# A nanobody against a DUF4388 domain-containing protein

The chemical problem at this site is to satisfy two kinds of surface at once. A patch of lysines and arginines lies beside a loop that mixes proline, alanine and leucine with polar and aromatic side chains, and helices border that loop. A binder has to pair with the charges and cover the nonpolar groups without stranding polar atoms of its own.

The target is a DUF4388 domain-containing protein from Calidithermus, or possibly one domain of it, and the binder is a nanobody. All structures and binding outcomes here are computed predictions, and none comes from an assay.

Target sequence: MVISGNLKESPFQTLIGHFQDRTGVLELWNMPGLKDCKLWVKRGHLRCIEIGKEYIADPLKARDILLGIIAAREGAFELTYKEFKTPCDPALHWPLERVVTSLSLIEEDITLRTIEMPPPNVTYLISGDEGLLDLNNSFFWKRARPMLQHGATAEQIAKALGISLKLSCYYLARLEWLGAVKPAADVIEIEF

Starting nanobody: QVQLVESGGGLVQAGGSLRLSCAASGIIFSKSTMAWYRQDPGKQRALVARIFSDGDTDYDDSVKGRFTISRDNAKNTVHLQMNSLKPEDTAVYYCNAITEFSLEEYWGQGTQVTVSS

A model of the two together, with the target as the first chain:
């Protein structure tokens, strides 16, 4: 069975809610500023993200792609319900509706300005208690921490990790809010 | 510290059976995808079978109907039952784990399986 439509009339969150426990491939295209992609879903779990002929195997890049789709207001989609052998290795196993719900909260935080976004070109340093980081920051923290030890901007981290500036700024803002990092100018003393 | 420890490899005659086991520690096993890979000399590791946290499985076409992957979340173990073994199944077999939320990948040290004609 094939279902076609557009994101203007059926936003991604609504579309994913109808997917539930089904198995199939969701193709998305013509989203302004975004690459065309396929989402391979088995029993409601995201298995692969395909862009071009490549599969995304990095959890931060995967979240960044999904966040972009959540924010999209235009684009076409085609959902084909079919069985498939998972084509990617390694494969994801993310409950798609739950992950999309979590990322939608991030997009809402950004849109409503409930978190102050750092300037993209200000250098940040590790400055606090790393033991209080939540799950939403663990992927970013593990990848960005070596850079933040020596000082890094959101722009430098985004480029190094291959993610959007928007997501880099958001996670850096979360780390600052949790007290794990501060602007380099605000760090009086770095213990080593 | 994450550890994956394989056992059950060895020498077996064609048509025989082996059961590989992998004991995992230091990860949330019930939230990890477990797999067996094989490596032939001079080649990259290739997926043989994997089992997701919900029990769903994928098999390489060459082993379908002969190999069965299973997991025991109470004991933090994954198994590969290898039946109707062929000389072509001779390889080093590796246990693999990928954590579902962090996508952190871990490997065992491998166990040799040798199938004689």
């Amino acid at each position: 069975m094939v279902i076609s439509g557009n994101l203007k009339e059926s936003p991604f969150q609504t579309l994913i809610g109808h997917f539930q426990d089904r198995t199939g491939v969701l193709e998305l295209w013509n989203m302004p500023g975004l690459k065309d992609c396929k989402l391979w879903v088995k029993r409601g779990h995201l298995r692969c993200i395909e862009i071009g002929k490549e599969y995304i195997a990095d959890p931060l890049k995967a979240r960044d792609i999904l966040l972009g789709i959540i924010a999209a207001r235009e684009g076409a989609f085609e959902l084909t319900y079919k069985e498939f052998k998972t084509p990617c290795d390694p494969a994801l196993h993310w409950p798609l509706e739950r992950v999309v719900t979590s990322l939608s909260l991030i997009e809402e935080d950004i849109t409503l300005r409930t978190i102050e976004m750092p300037p993209p070109n200000v250098t940040y340093l590790i400055s606090g208690d790393e033991g209080l980081l939540d799950l939403n920051n663990s992927f970013f923290w593990k990848r960005a921490r070596p850079m933040l030890q020596h000082g890094a901007t959101a722009e430098q981290i985004a480029k190094a990790l291959g993610i959007s500036l928007k997501l880099s700024c958001y996670y850096l803002a979360r780390l600052e809010w949790l007290g794990a990092v501060k602007p380099a100018a605000d760090v009086i003393e770095i213990e080593f | 510290q994450v550890q994956l420890v394989e056992s059950g490899g060895g020498l077996v005659q064609a048509g025989g059976s082996l059961r590989l086991s992998c004991a995992a520690s230091g990860i949330i096993f019930s939230k990890s995808t477990m797999a067996w890979y094989r490596q032939d000399p001079g080649k990259q590791r290739a997926l043989v079978a994997r089992i997701f946290s919900d029990g769903d499985t994928d098999y390489d076409d060459s082993v379908k109907g002969r190999f069965t992957i299973s997991r025991d979340n109470a004991k933090n173990t994954v198994h590969l039952q290898m039946n109707s073994l062929k000389p072509e199944d001779t390889a080093v077999y590796y246990c693999n784990a990928i954590t579902e939320f962090s996508l952190e990948e871990y490997w065992g040290q491998g166990t040799q399986v040798t199938v004689s004609s």

Numbering runs sequentially along each chain and follows no antibody scheme. Each variant is made from the best design so far, the current lead, and compared with it.

## The His93 loop and the basic patch

Change: leucine in place of the binder's Glu100, in CDR3. Predicted effect on the hold on the target: much looser. Glu100 lies against target His93 and makes a backbone hydrogen bond to Trp94, whereas the variant has no dependable pose. Leucine could offer the same backbone bond, so the glutamate side chain probably matters.

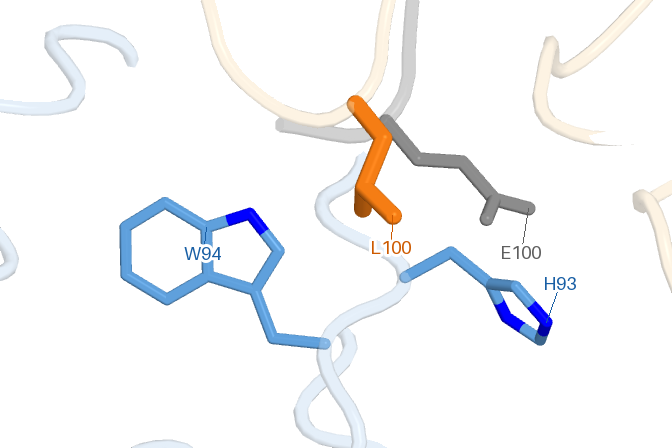
Leucine in place of Glu100, overlaid on the earlier pose near His93 and Trp94, with the old side chain gray, the new one orange and target residues blue. Here and below, any dashes link polar atoms that lie close in one sampled model; the text follows the consensus of the predictions, so the two can differ.

Tyrosine in place of Asp54, in CDR2, seems to diminish predicted affinity sharply. The aspartate forms a salt bridge with target Arg43, and the variant cannot be placed with confidence. A large neutral ring is plausibly a poor substitute for a small anion beside this basic patch.

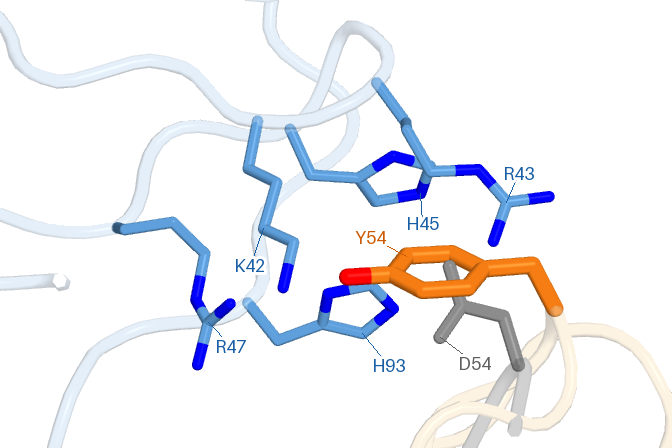
Tyrosine in place of Asp54, with target Lys42, Arg43, His45, Arg47 and His93.

The next variant has asparagine in place of Asp56 and serine in place of Asp58, both in CDR2. Of the two designs, the better predicted binder by far is the current lead. Asp56 pairs with target Arg43 and Arg47, while Asp58 pairs with Lys42 and hydrogen-bonds to Thr86. The variant's pose is uncertain. Losing two negative charges is a likely cause, though their shares cannot be separated.

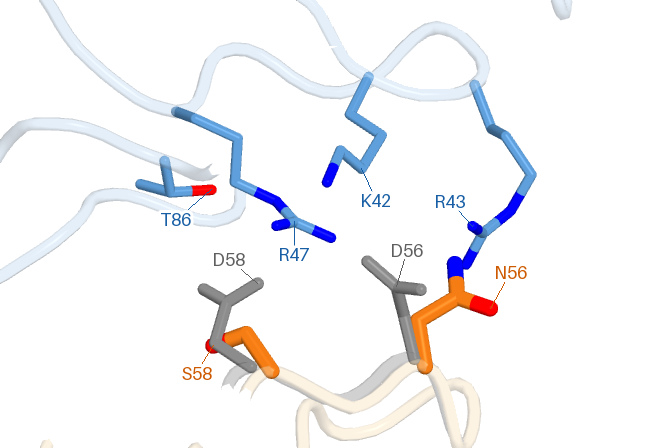
Asparagine 56 and serine 58, overlaid on the earlier pose near target Lys42, Arg43, Arg47 and Thr86.

## CDR3 at Phe139 and CDR2 at Thr86

The binder bearing glycine in place of Ser102, in CDR3, is expected to stick to the target less well than the current lead. Serine rests against Phe139 on a target helix, and with glycine no reliable pose emerges. Removing the side chain may both cost that contact and leave the loop too flexible.

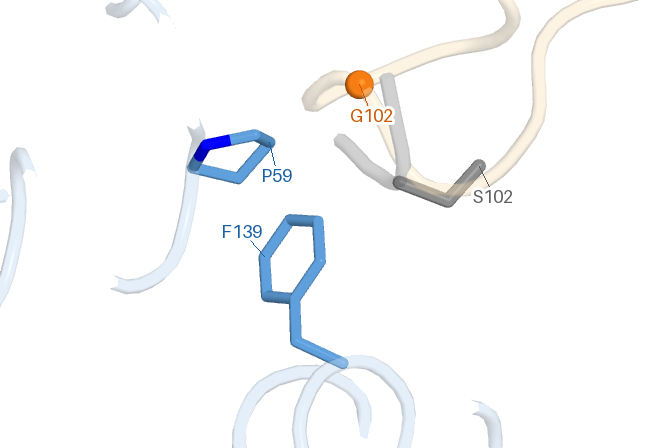
Glycine in place of Ser102, with target Pro59 and Phe139.

According to the prediction, a variant with glycine in place of both Ser102 and Glu104 binds far worse than the current lead. Its placement is again doubtful. It gives up the side chains that meet target Phe139 and form a salt bridge with Lys142. The drop exceeds that of glycine 102 alone, which suggests that Glu104 contributes through its charge or by restraining the loop.

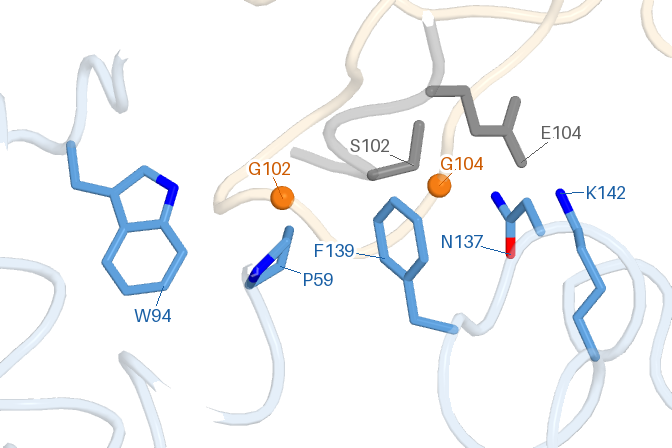
Glycines at 102 and 104, with target Pro59, Trp94, Asn137, Phe139 and Lys142.

Change: asparagine in place of Asp58, on its own. Modelled effect on the binder's hold: much looser. No trustworthy pose remains to replace the one in which Asp58 meets target Lys42 and Thr86. Asparagine is nearly the same size and can still hydrogen-bond, so the missing charge is the likeliest explanation.

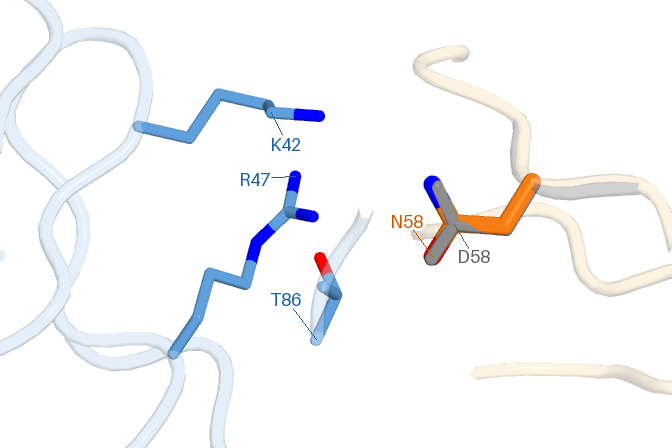
Asparagine in place of Asp58, overlaid on the earlier pose near target Lys42, Arg47 and Thr86.

Serine in place of Asp58, together with leucine in place of Ile98 in CDR3, seems to lower computed affinity greatly. In the current lead Ile98 touches target Pro90, but the variant's contacts cannot be read reliably. Every variant that neutralizes Asp58 has done badly, so that loss may suffice, and the effect of leucine stays unknown.

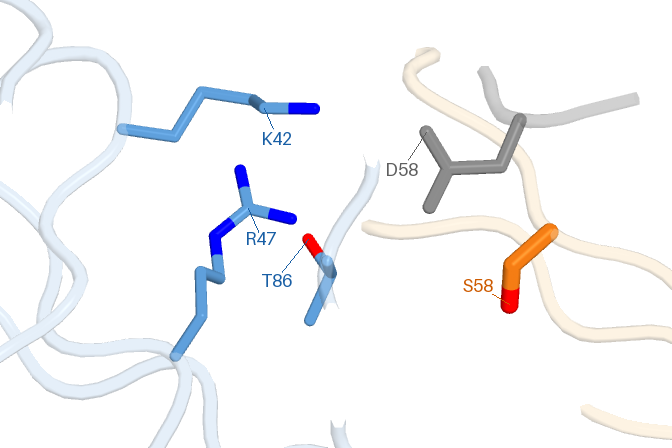
Serine in place of Asp58, with target Lys42, Arg47 and Thr86.

## CDR3 between Phe139 and Pro90

Glycine in place of Ser102 is now paired with proline in place of Leu103. Between this variant and the current lead, the prediction strongly favors the lead. Leu103 nestles among target Pro59, Leu92 and Trp94, while the variant finds no settled position. Proline is shorter and constrains the backbone, which may explain why the pair fares worse than glycine alone.

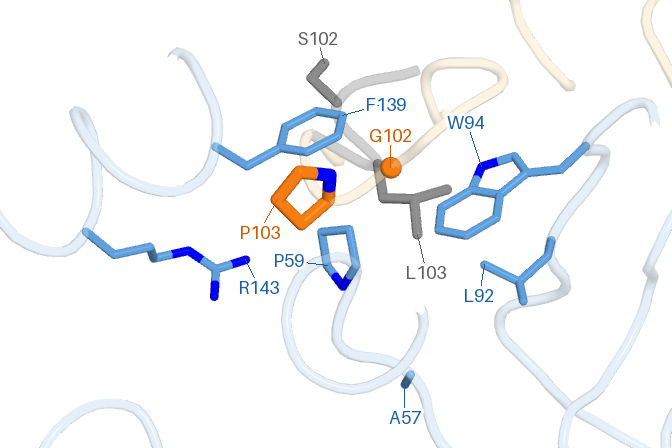
Glycine 102 and proline 103, overlaid on the earlier pose near target Ala57, Pro59, Leu92, Trp94, Phe139 and Arg143.

The binder bearing methionine in place of Ser102 is predicted to stick far less well than the current lead. Methionine might extend the serine's contact with target Phe139, yet no convincing pose results. With both glycine and methionine unfavorable, this position appears to suit a small polar side chain.

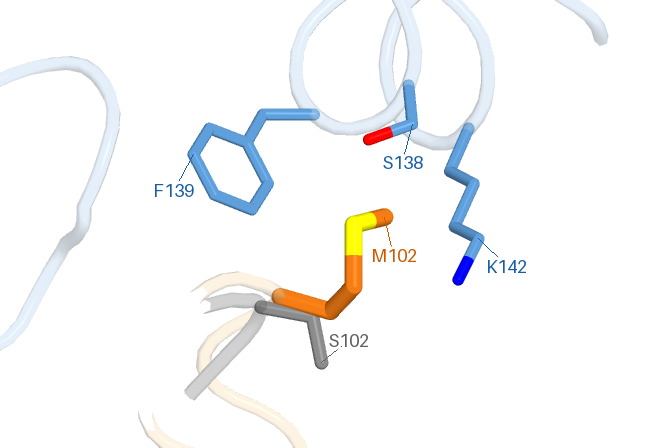
Methionine in place of Ser102, overlaid on the earlier pose near target Ser138, Phe139 and Lys142.

According to the prediction, the variant with threonine in place of Ile98 binds better than the current lead, and it becomes the new lead. Isoleucine touches target Pro90, whereas threonine makes no lasting contact with the target, so the contacts do not explain the gain. Threonine keeps the beta branch while being smaller and more polar, and may help CDR3 settle.

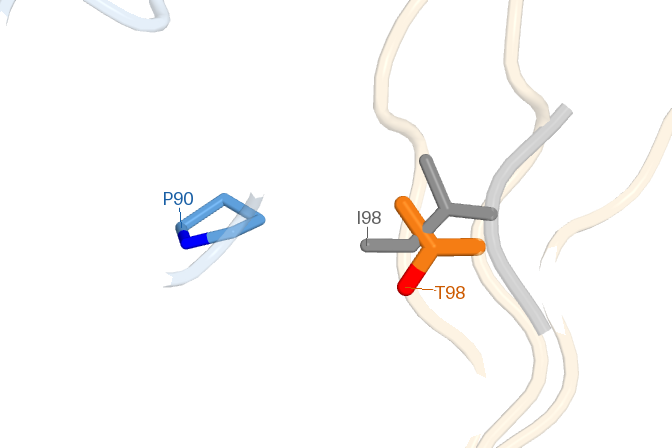
Threonine in place of Ile98, with target Pro90.

## Asp56 and the tip of CDR3

Change: glutamate in place of Asp56, with glycine in place of Ser102. Computed effect on the hold: looser. In the current lead, Asp56 forms salt bridges with target Lys42, Arg43 and Arg47. Glutamate keeps the two arginines and touches His93 but loses Lys42, while glycine only grazes Pro59, Trp94 and Phe139.

The whole binder shifts. Its Tyr37 and Arg50 lose hydrogen bonds to target Asp89 and the Cys88 backbone, and its Phe52 leaves Arg47. Target Arg98 now meets the binder's Glu100 and Phe101, but also lies near the like charge of the binder's Lys31. Glycine 102 was already unfavorable alone, so the glutamate cannot be singled out.

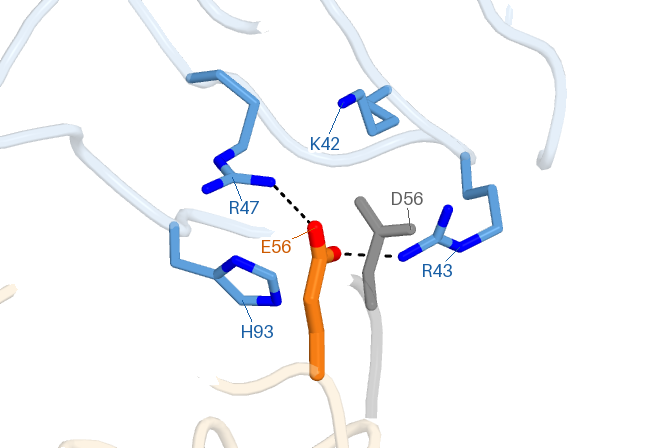
Glutamate in place of Asp56, with target Lys42, Arg43, Arg47 and His93.

Tryptophan in place of Phe101, in CDR3, seems to enhance predicted affinity and is carried forward. Phenylalanine lies against target Arg63, Leu135 and Phe139. Tryptophan keeps Phe139 and trades the others for Trp94 and Val99. The broader ring may cover this nonpolar surface more fully.

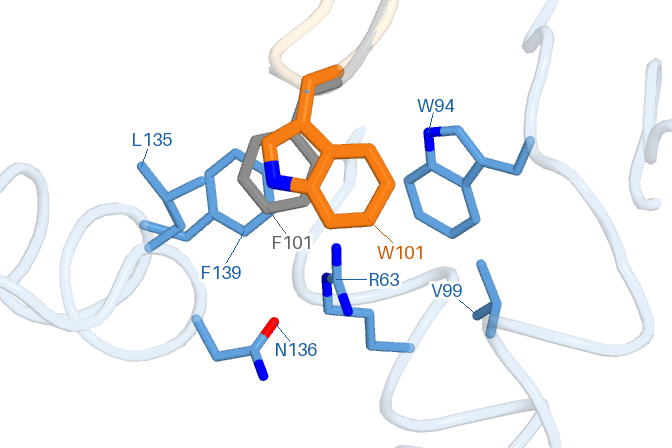
Tryptophan in place of Phe101, with target Arg63, Trp94, Val99, Leu135, Asn136 and Phe139.

Of the current lead and a variant with glutamine in place of Leu103, the better predicted binder is the variant, which takes over as lead. Glutamine preserves leucine's packing against target Pro59 and Leu92 and adds a hydrogen bond to the Ala91 backbone. That bond plausibly accounts for the gain. The binder's Trp101 meanwhile loses touch with Trp94 and Val99, so those contacts appear dispensable.

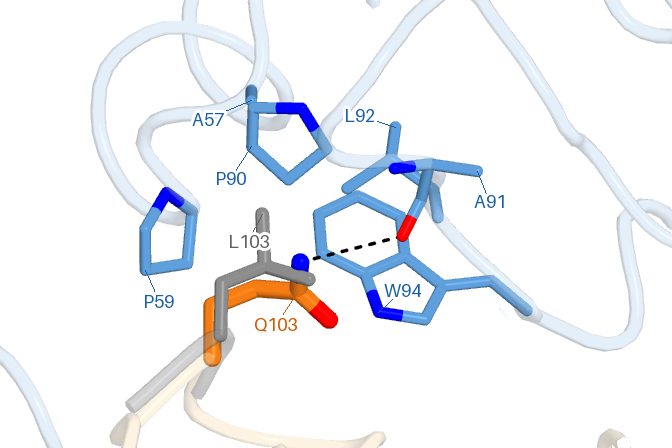
Glutamine in place of Leu103, with target Ala57, Pro59, Pro90, Ala91, Leu92 and Trp94.

## CDR2 and CDR3 around Ala91 and His93

The binder bearing phenylalanine in place of Ser53, in CDR2, is expected to stick much worse than the current lead. Serine only brushes target His93, and the variant has no credible pose. So light a contact explains little, but the ring may crowd the interface or distort the turn that carries Asp54.

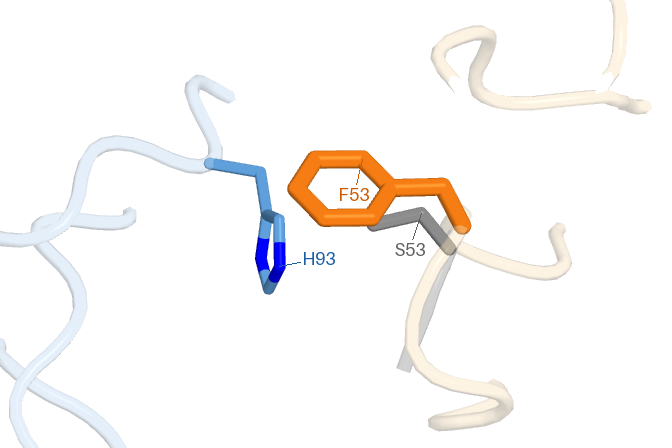
Phenylalanine in place of Ser53, with target His93.

According to the prediction, a variant with tyrosine in place of Phe52 and isoleucine in place of Thr57, both in CDR2, binds better than the current lead. Both mutations are kept. Tyrosine sits against target Arg47, Ala91 and His93 just as phenylalanine does, and neither residue at 57 steadily touches the target. The binder's Arg50 also loses its hydrogen bond to the Cys88 backbone. The contacts leave the gain unexplained, and neither mutation can take sole credit.

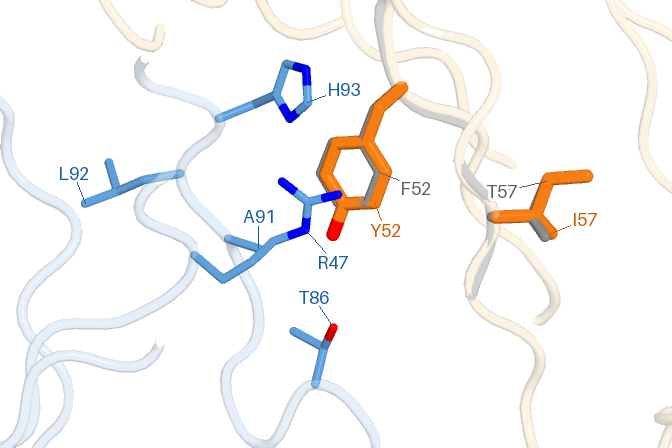
Tyrosine 52 and isoleucine 57, with target Arg47, Thr86, Ala91, Leu92 and His93.

Change: tryptophan in place of both Tyr52 and Gln103. Predicted effect on the hold: much looser. Trp52 retains target Arg47 and His93 but loses Ala91. Trp103 lies against Pro59, Ala91, Leu92 and Phe139, without glutamine's bond to the Ala91 backbone. The binder also loses hydrogen bonds from its Asp54 to His93 and from its Glu100 backbone to Trp94. The added bulk seems to displace polar contacts, though either ring could be responsible.

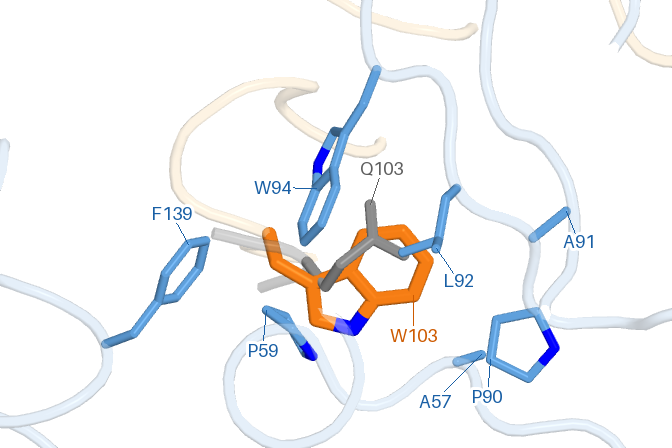
Tryptophan in place of Gln103, with target Ala57, Pro59, Pro90, Ala91, Leu92, Trp94 and Phe139.

## The whole interface

The best design overall carries Tyr52, Ile57, Thr98, Trp101 and Gln103. It is predicted to bind far better than the starting nanobody, with a confidently modelled interface.

Final nanobody: QVQLVESGGGLVQAGGSLRLSCAASGIIFSKSTMAWYRQDPGKQRALVARIYSDGDIDYDDSVKGRFTISRDNAKNTVHLQMNSLKPEDTAVYYCNATTEWSQEEYWGQGTQVTVSS

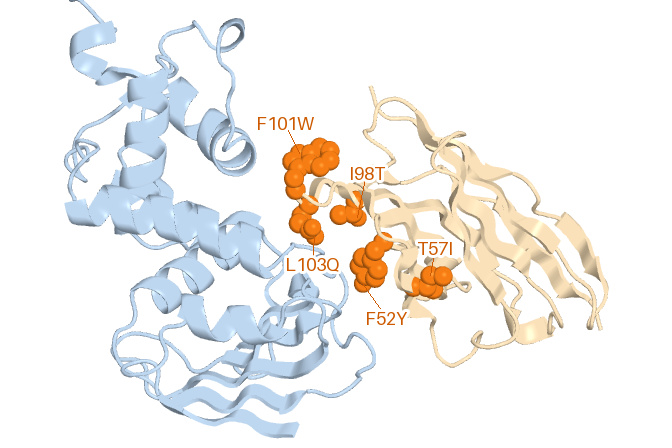
The final complex, with the target pale blue, the binder pale orange and the side chains that differ from the start as orange spheres.

The predictions favor an acidic CDR2 facing the target's basic patch. In the final model the binder's Asp56 pairs with Arg43 and Arg47, while Asp54 and Asp58 hydrogen-bond to His93 and Thr86. Around them, the binder's Asp61 pairs with Lys85, its Glu104 pairs with Lys142, and its Tyr37 and Arg50 hold Asp89, although of these only Glu104 was varied.

Along the target's central loop, the favored binder has a single aromatic ring at 52 against Arg47, Ala91 and His93, and glutamate at 100 beside His93 and Trp94. At 103, glutamine both packs against Pro59 and Leu92 and bonds to the Ala91 backbone. Tryptophan is favored at 101, and small polar side chains at 53, 98 and 102.

The predictions argue against neutral replacements for Asp54, Asp58 or Glu100, against bulk at 53 or 102, against glycine at 102, and against tryptophans at 52 and 103 together.